User: The target is transcription and mRNA export factor ENY2 from Ascarididae: MSTSGQPVTKAALERRFIESGEGDRMKELLLQRLRETGWVEEVENMCRNVIQTKGIEQVTLEEVVAEVKGQARRAVPDEVKRELMQNIRTFLQQESGINDL

The starting nanobody, numbered sequentially along its chain: EVQLVESGGGTVQPGGSLRLSCEVSGTDPFIDAVGWDRQAPGKQRELVATIDTDGTLNYADSVKGRFAISRDKDKNTVYLEMNNLKPEDTAVYYCDVEFDFSFIGFSFNSWGQGTQVTVSS

Predicted structure:
């Protein structure tokens, strides 16, 4: 049992994920799921559309990222979101007894 | 688990005002911003306004000067005050939460069920 009652901060949680190696594991799992759902292809299409609209000689990588980032975040399938959040909850419960996020 | 409940939509005449509310139940340290999107019939969903955890505000150009986003931390509620409404503002408005997981280089958004705003001319 941990000494609960301390505020849980994003930075402290991120450190635990990084130091434990769980962050790397979740990243690999997430990429696998995003590929399986077709999200990667959808984002590639978003990028192509931005380049086509602005013209290949006029567009910068930063502009493509800026235009696509929001759309890509909004395109993440619910099943992937649920799986990611469940993995985070499970890890935190095992590490510190933190209740549901 | 974060749950989002939008309210305050309705029908108004051009030039009118509405105030939307989004009750955000639950807590999550990975929430980076809360705000509003909208989607008009036959159009792409677009960002309207956000307020991040530091209180930084962001607005779409089409609503600047007319809409104001705010947060009541005691009620865990985010508001969108919409003034000088125009027919082009007609849309379903969604409360939108941005989750940031920088430690794995990933982020996503989640939404409530939406509330209809209609500006009839």
């Amino acid at each position: 049992m941990s000494t609960s009652g301390q505020p849980v901060t994003k930075a402290a949680l991120e450190r635990r994920f990084i130091e434990s190696g769980e962050g790397d594991r979740m990243k690999e799992l997430l990429l696998q799921r995003l590929r399986e759902t077709g999200w990667v292809e959808e984002v590639e299409n978003m990028c192509r559309n931005v380049i086509q609209t602005k013209g290949i000689e006029q567009v910068t990588l930063e502009e493509v990222v800026a235009e696509v980032k929001g759309q890509a975040r909004r395109a993440v399938p619910d099943e992937v979101k649920r799986e990611l959040m469940q993995n985070i909850r499970t890890f935190l419960q095992q590490e510190s007894g933190i209740n549901d996020l | 688990e974060v749950q989002l409940v939008e309210s305050g939509g309705g029908t108004v005449q051009p030039g009118g005002s509405l105030r939307l509310s989004c009750e955000v139940s639950g807590t999550d340290p990975f929430i980076d911003a809360v705000g509003w999107d909208r989607q008009a019939p036959g159009k792409q969903r677009e960002l309207v306004a956000t307020i991040d955890t530091d209180g930084t505000l962001n607005y779409a150009d089409s609503v600047k000067g007319r809409f104001a986003i705010s947060r009541d931390k005691d009620k865990n509620t985010v508001y969108l005050e919409m003034n000088n409404l125009k027919p082009e503002d007609t849309a379903v408005y969604y409360c939108d939460v941005e989750f940031d997981f920088s430690f794995i280089g990933f982020s996503f958004n989640s939404w409530g069920q939406g509330t209809q705003v209609t500006v009839s001319s």

Expert: All structures and outcomes here are computed predictions, with no assay behind them.

User: What does p.Phe30Arg do? The binder's Phe30, in CDR1, rests against target Lys10, Leu13 and Leu101.

Expert: It is predicted to bind far worse than the starting design, which remains the incumbent. No reliable pose emerges. Arginine probably suits this spot poorly because it brings charge to the leucines and could repel the target's Lys10.

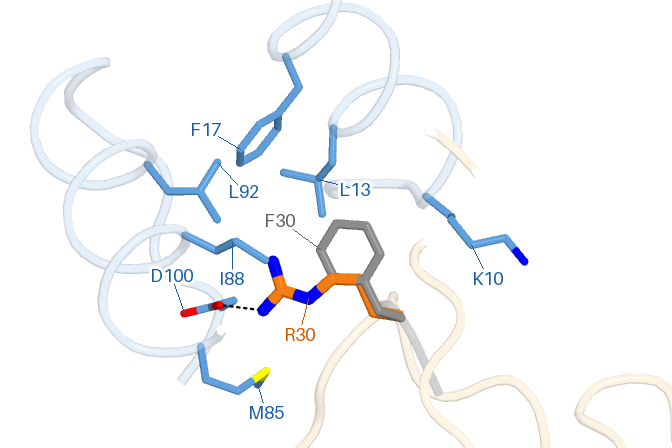
The p.Phe30Arg site near target Lys10, Leu13 and Phe17, with the old side chain gray, the new one orange and target residues blue. Dashes in these pictures mark polar contacts in a single prediction; a bond that most other predictions lack is treated as absent in the text.

User: And p.Phe108Glu? This CDR3 ring lies against target Val76, Lys81, Leu84 and Met85.

Expert: The mutant underperforms in silico and is set aside. The pose shifts, and Glu108 touches the target's Lys81 and Met85 but not Val76 or Leu84. The binder's Glu98 also loses its salt bridge to target Arg73. A carboxylate is probably a poor cover for this largely nonpolar patch.

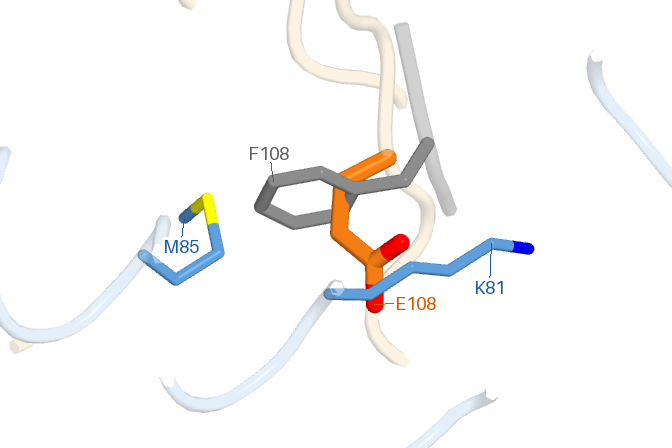
The p.Phe108Glu edit by target Lys81 and Met85, with the old binder superposed on the new pose.

User: Next is p.Pro29Trp + p.Glu98Asp + p.Ile104Trp. In CDR1, Pro29 touches target Lys10, Leu13 and Leu101. In CDR3, Glu98 pairs with target Arg73, and Ile104 meets target Gly23, Lys27 and Leu84.

Expert: That is a large predicted loss, so the incumbent stays. The complex cannot be modelled with confidence. The tryptophans may crowd the interface, but the edits cannot be judged separately.

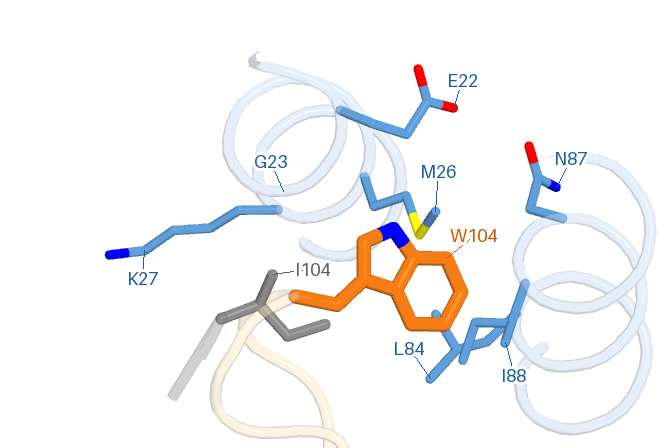
The p.Ile104Trp edit near target Gly23, Lys27 and Leu84, superposed on the earlier design's pose.

User: What about p.Asn58Lys? Asn58, in CDR2, has no stable contact with the target.

Expert: It is predicted to boost binding, and the mutant becomes the incumbent. Lys58 makes no stable contact either. Elsewhere, binder Ser102 gains a backbone hydrogen bond to target Glu14 and binder Phe103 reaches target Met26, while binder Phe106 loses target Leu84. Any benefit seems indirect, and the contacts do not reveal its cause.

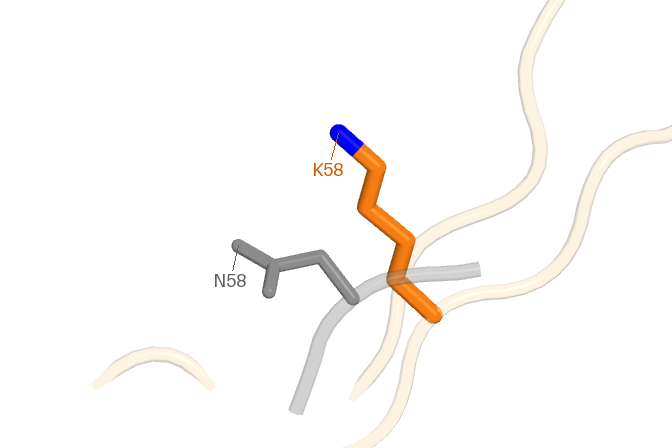
The p.Asn58Lys edit, with no target residue near enough to draw.

User: How does p.Leu57Thr + p.Asp100Glu fare? Leu57, in CDR2, has no lasting target contact. The binder's Asp100, in CDR3, makes a salt bridge and a backbone hydrogen bond with target Lys10, but sits near the like-charged target Glu14.

Expert: It outperforms the incumbent in silico, and both edits are carried forward. Glu100 keeps its bonds to Lys10 without the close approach to Glu14, to which binder Phe103 now makes a backbone hydrogen bond. Thr57 stays out of contact. Eased repulsion is a plausible reason, though neither edit is tested alone.

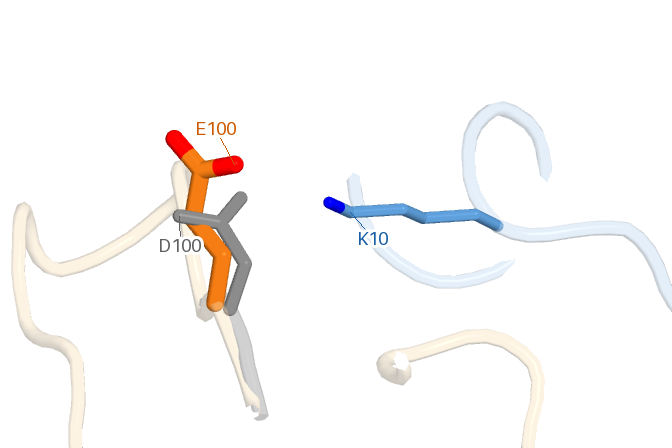
The p.Asp100Glu edit beside target Lys10.

User: Now p.Phe101Ile + p.Phe103Ile + p.Asn109Arg, all in CDR3. Phe101 covers target Leu84, Met85 and Ile88. Phe103 spans target Glu14, Phe17, Ile18, Gly23, Met26 and Ile88. Asn109 hydrogen-bonds to target Arg73 and Lys81.

Expert: Predicted binding drops sharply, and the incumbent stands. Ile101 loses the target's Met85, Ile103 retains only Glu14 and Phe17, and Arg109 puts a positive charge near target Arg74. Reduced nonpolar coverage and repulsion may both contribute.

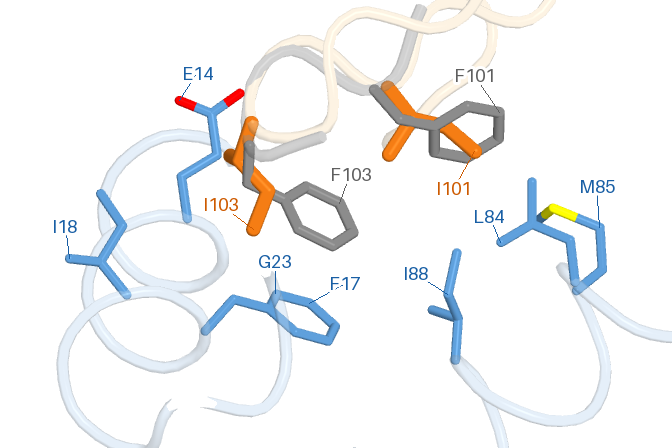
The p.Phe101Ile + p.Phe103Ile edits among target Phe17, Ile18, Leu84, Met85 and Ile88.

User: What of p.Pro29Arg + p.Phe106Tyr + p.Asn109Asp? Pro29 touches target Lys10 and Leu13. Phe106, in CDR3, sits among target Leu30, Leu34, Trp39 and Val76, and Asn109 bonds to target Arg73 and Lys81.

Expert: The mutant underperforms badly in silico, has no dependable pose and is dropped. Arginine near the target's Lys10 could be costly, as could a hydroxyl in that greasy pocket, but neither is isolated.

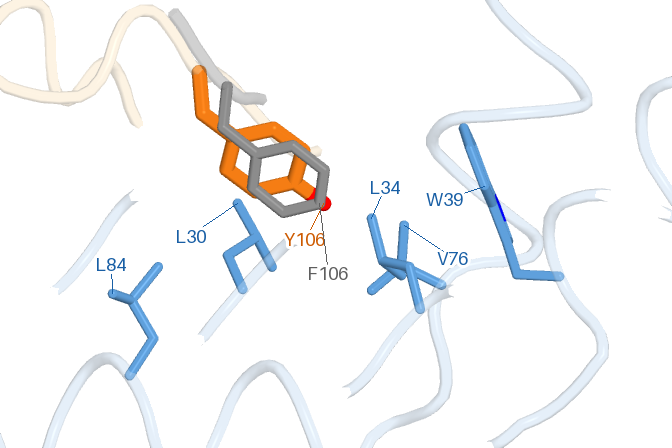
The p.Phe106Tyr edit near target Leu30, Leu34, Trp39 and Val76.

User: And p.Phe30Trp? Phe30 now contacts target Lys10, Leu13, Glu14 and Ile88.

Expert: Predicted binding is essentially unchanged, so Phe30 stays. Trp30 keeps those contacts except Glu14, while binder Phe103 loses target Met26 and its hydrogen bond to Glu14. Given the arginine result, this site seems to accept an uncharged aromatic ring without rewarding extra size.

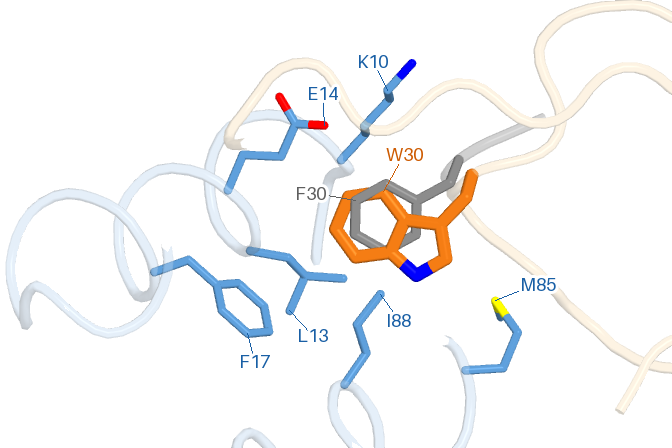
The p.Phe30Trp edit near target Lys10, Leu13, Glu14 and Ile88.

User: Consider p.Phe30Arg + p.Glu100Pro + p.Asn109Gln. Phe30 has those same neighbors, Glu100 bonds to target Lys10, and Asn109 to target Arg73 and Lys81.

Expert: The combination is predicted to diminish binding greatly and is not kept. No credible pose is found. Arg30 was already a large predicted loss alone, so this says little about the other edits.

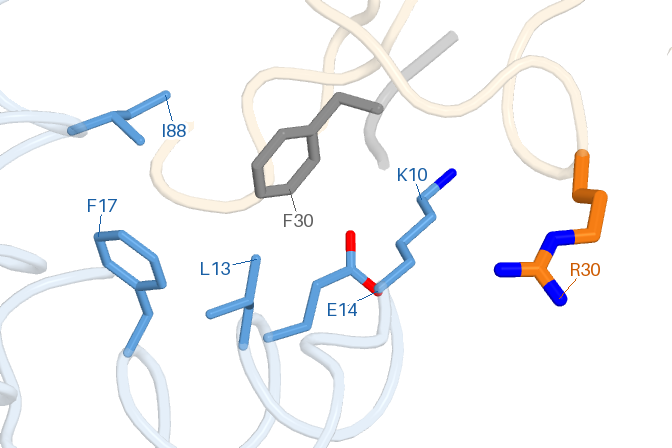
The p.Phe30Arg edit near target Lys10, Leu13 and Glu14, superposed on the earlier design's pose.

User: What happens with p.Glu98Leu + p.Glu100Ser + p.Asn109Ser? The glutamates form salt bridges with target Arg73 and Lys10, respectively. Asn109 bonds to Arg73 through side chain and backbone, and to target Lys81 through backbone.

Expert: This is a predicted gain, and all three edits enter the incumbent. The salt bridges disappear, but Leu98 lies against Arg73 and Ser100 keeps a backbone hydrogen bond to Lys10. Ser109 retains the backbone bonds and nestles against target Arg73 and Arg74. Those salt bridges appear dispensable, perhaps because pairing barely repays the cost of stripping water from the charges. No single edit can take the credit.

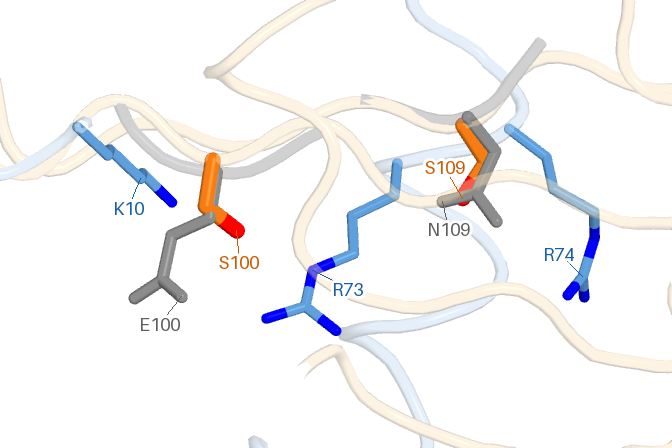
The p.Glu100Ser + p.Asn109Ser edits with target Lys10, Arg73 and Arg74.

User: How about p.Phe108Gln? The ring currently touches target Val76, Lys81 and Met85.

Expert: It is predicted to bind much worse, with no trustworthy pose, so Phe108 is retained. Since neutral glutamine loses as well as glutamate, the likely problem is trading a broad nonpolar ring for a polar group.

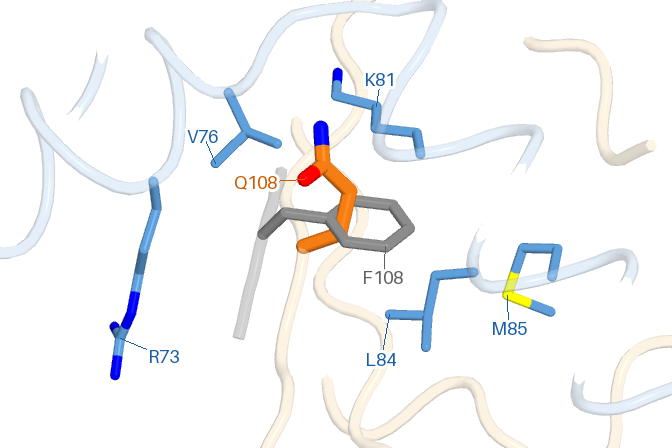
The p.Phe108Gln edit near target Val76, Lys81 and Met85, superposed on the earlier design's pose.

User: And p.Pro29Ala? Pro29 now leans on target Leu13 and Leu101.

Expert: It underperforms in silico, leaving the incumbent in place. Ala29 loses both leucines and only grazes the target's Lys10. Proline probably supplies nonpolar surface and may also steady CDR1.

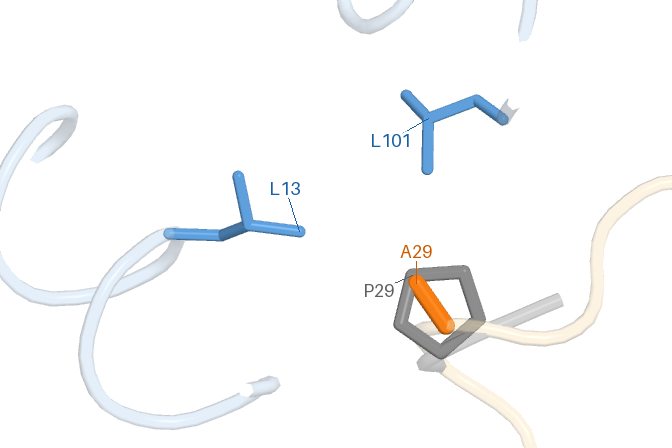
The p.Pro29Ala edit beside target Leu13 and Leu101.

User: Next comes p.Ser100Asn + p.Ser109Asp. Ser100 makes a backbone bond to target Lys10. Ser109 makes backbone bonds to target Arg73 and Lys81 and touches Arg74.

Expert: The pair is predicted to diminish binding and is not adopted. Asn100 merely brushes Lys10. Asp109 gains a salt bridge to Arg73 but loses the backbone-to-backbone bond with it, and binder Ser110 loses its hydrogen bond to Lys81. The new charge pair apparently cannot offset the lost hydrogen bonds.

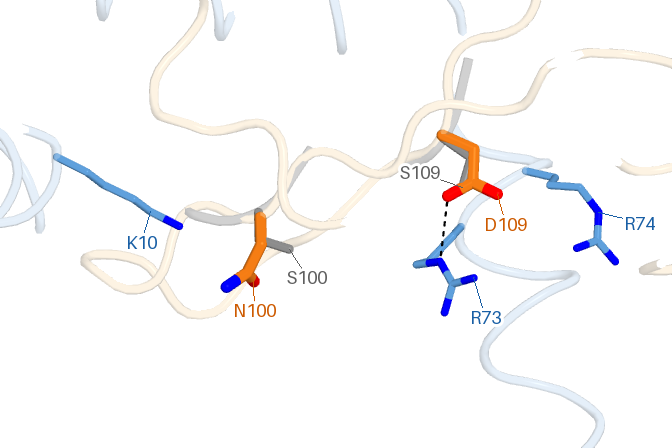
The p.Ser100Asn + p.Ser109Asp edits with target Lys10, Arg73 and Arg74.

User: What about p.Asp32Glu + p.Phe108Leu + p.Ser109Gly? Asp32, in CDR1, forms a salt bridge with target Lys10. Phe108 covers target Val76, Lys81 and Met85, and Ser109 lies along target Arg73, Arg74 and Lys81.

Expert: The result is a steep predicted loss with no convincing pose, and the incumbent holds. Leucine may underfill the ring's site and glycine may loosen the loop, though any of the edits could be responsible.

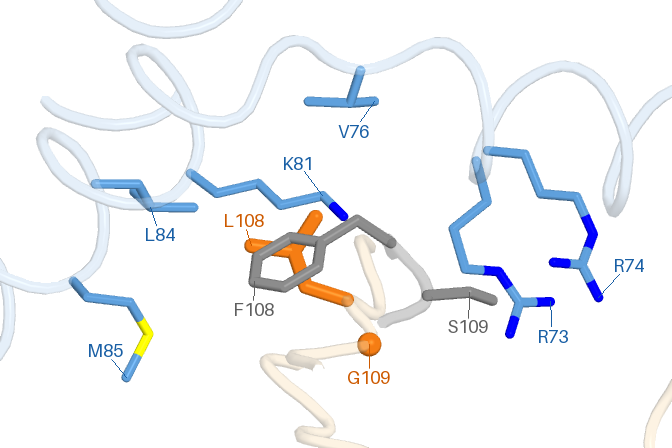
The p.Phe108Leu + p.Ser109Gly edits near target Arg73, Val76, Lys81 and Met85.

User: And p.Asp96Tyr + p.Phe108Glu + p.Ser109Trp? Asp96, at the base of CDR3, only skims target Arg74. Phe108 and Ser109 have the contacts just described.

Expert: This mutant is predicted to bind far worse and is discarded. The pose moves, and neither Tyr96 nor Trp109 keeps a stable contact. Glu108 forms a salt bridge with target Lys81 but gives up Val76 and Met85. Lost packing and the missing backbone bonds at binder position 109 probably outweigh that bridge.

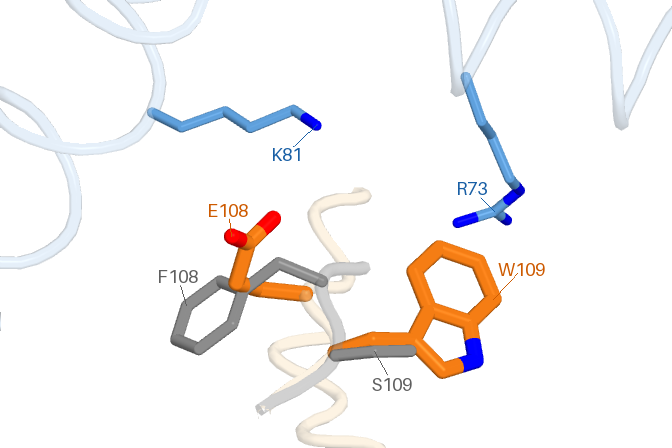
The p.Phe108Glu + p.Ser109Trp edits near target Arg73 and Lys81, with the old binder superposed on the new pose.

User: How does p.Ser102His + p.Phe108Glu do? Ser102, in CDR3, hydrogen-bonds to target Glu14 through side chain and backbone, while Phe108 rests on target Val76, Lys81 and Met85.

Expert: It underperforms heavily in silico, yields no reliable pose and is passed over. Glu108 was unfavorable alone, so histidine's share is uncertain.

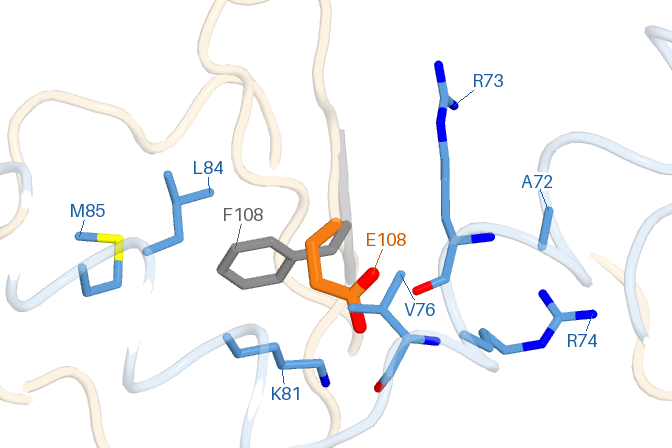
The p.Phe108Glu edit near target Val76, Lys81 and Met85, superposed on the earlier design's pose.

User: What of p.Phe101His + p.Phe103Ile + p.Ser107Gly? Phe101 covers target Leu84, Met85 and Ile88. Phe103 stretches across target Glu14, Phe17, Ile18, Gly23, Met26 and Ile88. Ser107, also in CDR3, touches target Arg73.

Expert: A large predicted loss leaves the incumbent unchanged. The pose is too uncertain to read contacts from. A more polar ring and a smaller side chain plausibly weaken the nonpolar core, but the edits are not separated.

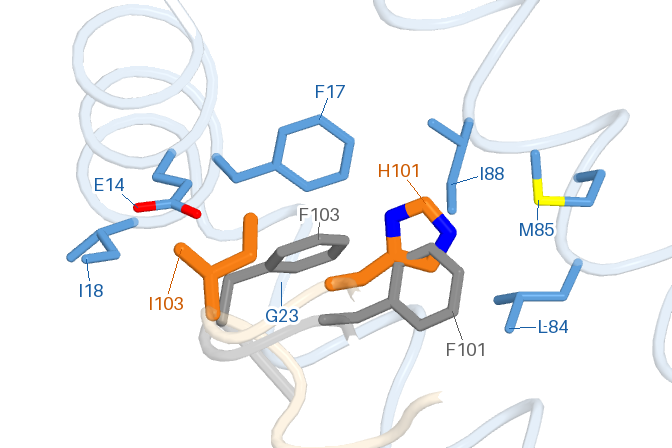
The p.Phe101His + p.Phe103Ile edits near target Phe17, Ile18, Leu84, Met85 and Ile88.

User: And p.Phe101Leu + p.Ile104Arg + p.Ser110Gln, all in CDR3? Phe101 sits as before, Ile104 contacts target Gly23, Met26, Lys27 and Leu84, and Ser110 hydrogen-bonds to target Lys81.

Expert: They are predicted to diminish binding severely, with no dependable pose, and none is kept. Arginine would put a charge between nonpolar residues and near the target's Lys27, which is one possible cause.

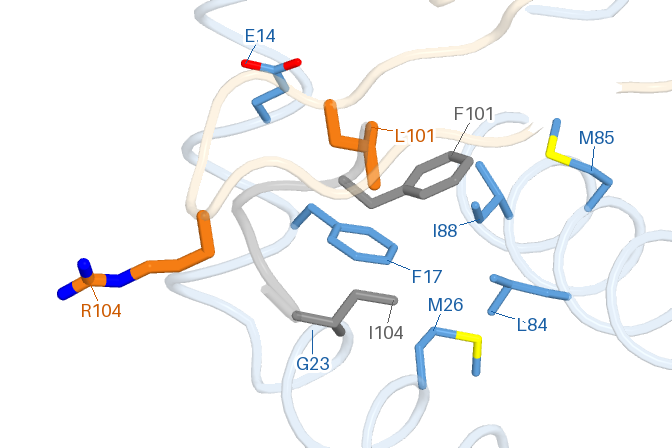
The p.Phe101Leu + p.Ile104Arg edits near target Gly23, Met26, Leu84 and Ile88.

User: Which design comes out best overall?

Expert: The incumbent, which differs from the start by p.Leu57Thr + p.Asn58Lys + p.Glu98Leu + p.Asp100Ser + p.Asn109Ser. It is predicted to bind far better than the start, and its interface is modelled with confidence.

Its sequence is: EVQLVESGGGTVQPGGSLRLSCEVSGTDPFIDAVGWDRQAPGKQRELVATIDTDGTTKYADSVKGRFAISRDKDKNTVYLEMNNLKPEDTAVYYCDVLFSFSFIGFSFSSWGQGTQVTVSS

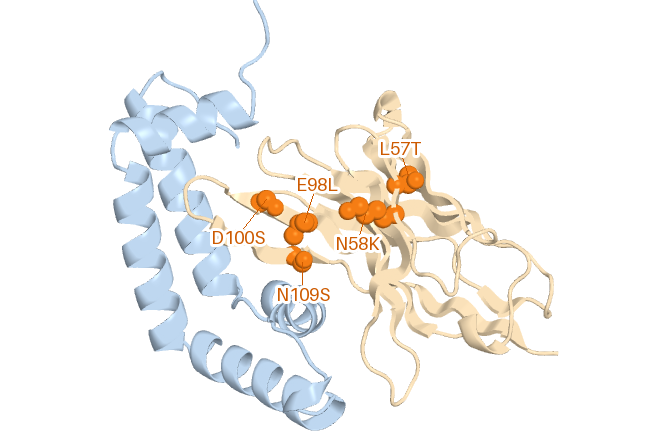
The whole final complex, with the target pale blue, the binder pale orange and side chains that differ from the start as orange spheres.

User: What does this target want from a binder?

Expert: The predictions favor broad nonpolar coverage of its helices. In CDR3, binder Phe101 and Phe108 cover the target surface around Lys81, Met85 and Ile88. Binder Phe103 and Ile104 cover the stretch from target Phe17 to Lys27, and binder Phe106 meets target Leu30, Leu34 and Val76. Of these, only Phe108 is tested alone. In CDR1, the predictions favor proline at 29 and an aromatic ring at 30, both against target Leu13.

Around that core, they favor small polar residues that preserve hydrogen bonds: binder Ser100 to target Lys10, Ser102 to Glu14, Ser109 to Arg73 and Lys81, and Ser110 to Lys81. Binder Asp32 keeps a salt bridge to Lys10, while leucine serves at binder position 98.

They disfavor arginine at binder position 30, polar replacements at 108 and alanine at 29. Swapping out several core residues at once also fares poorly, as does gaining a salt bridge at the expense of packing or backbone hydrogen bonds.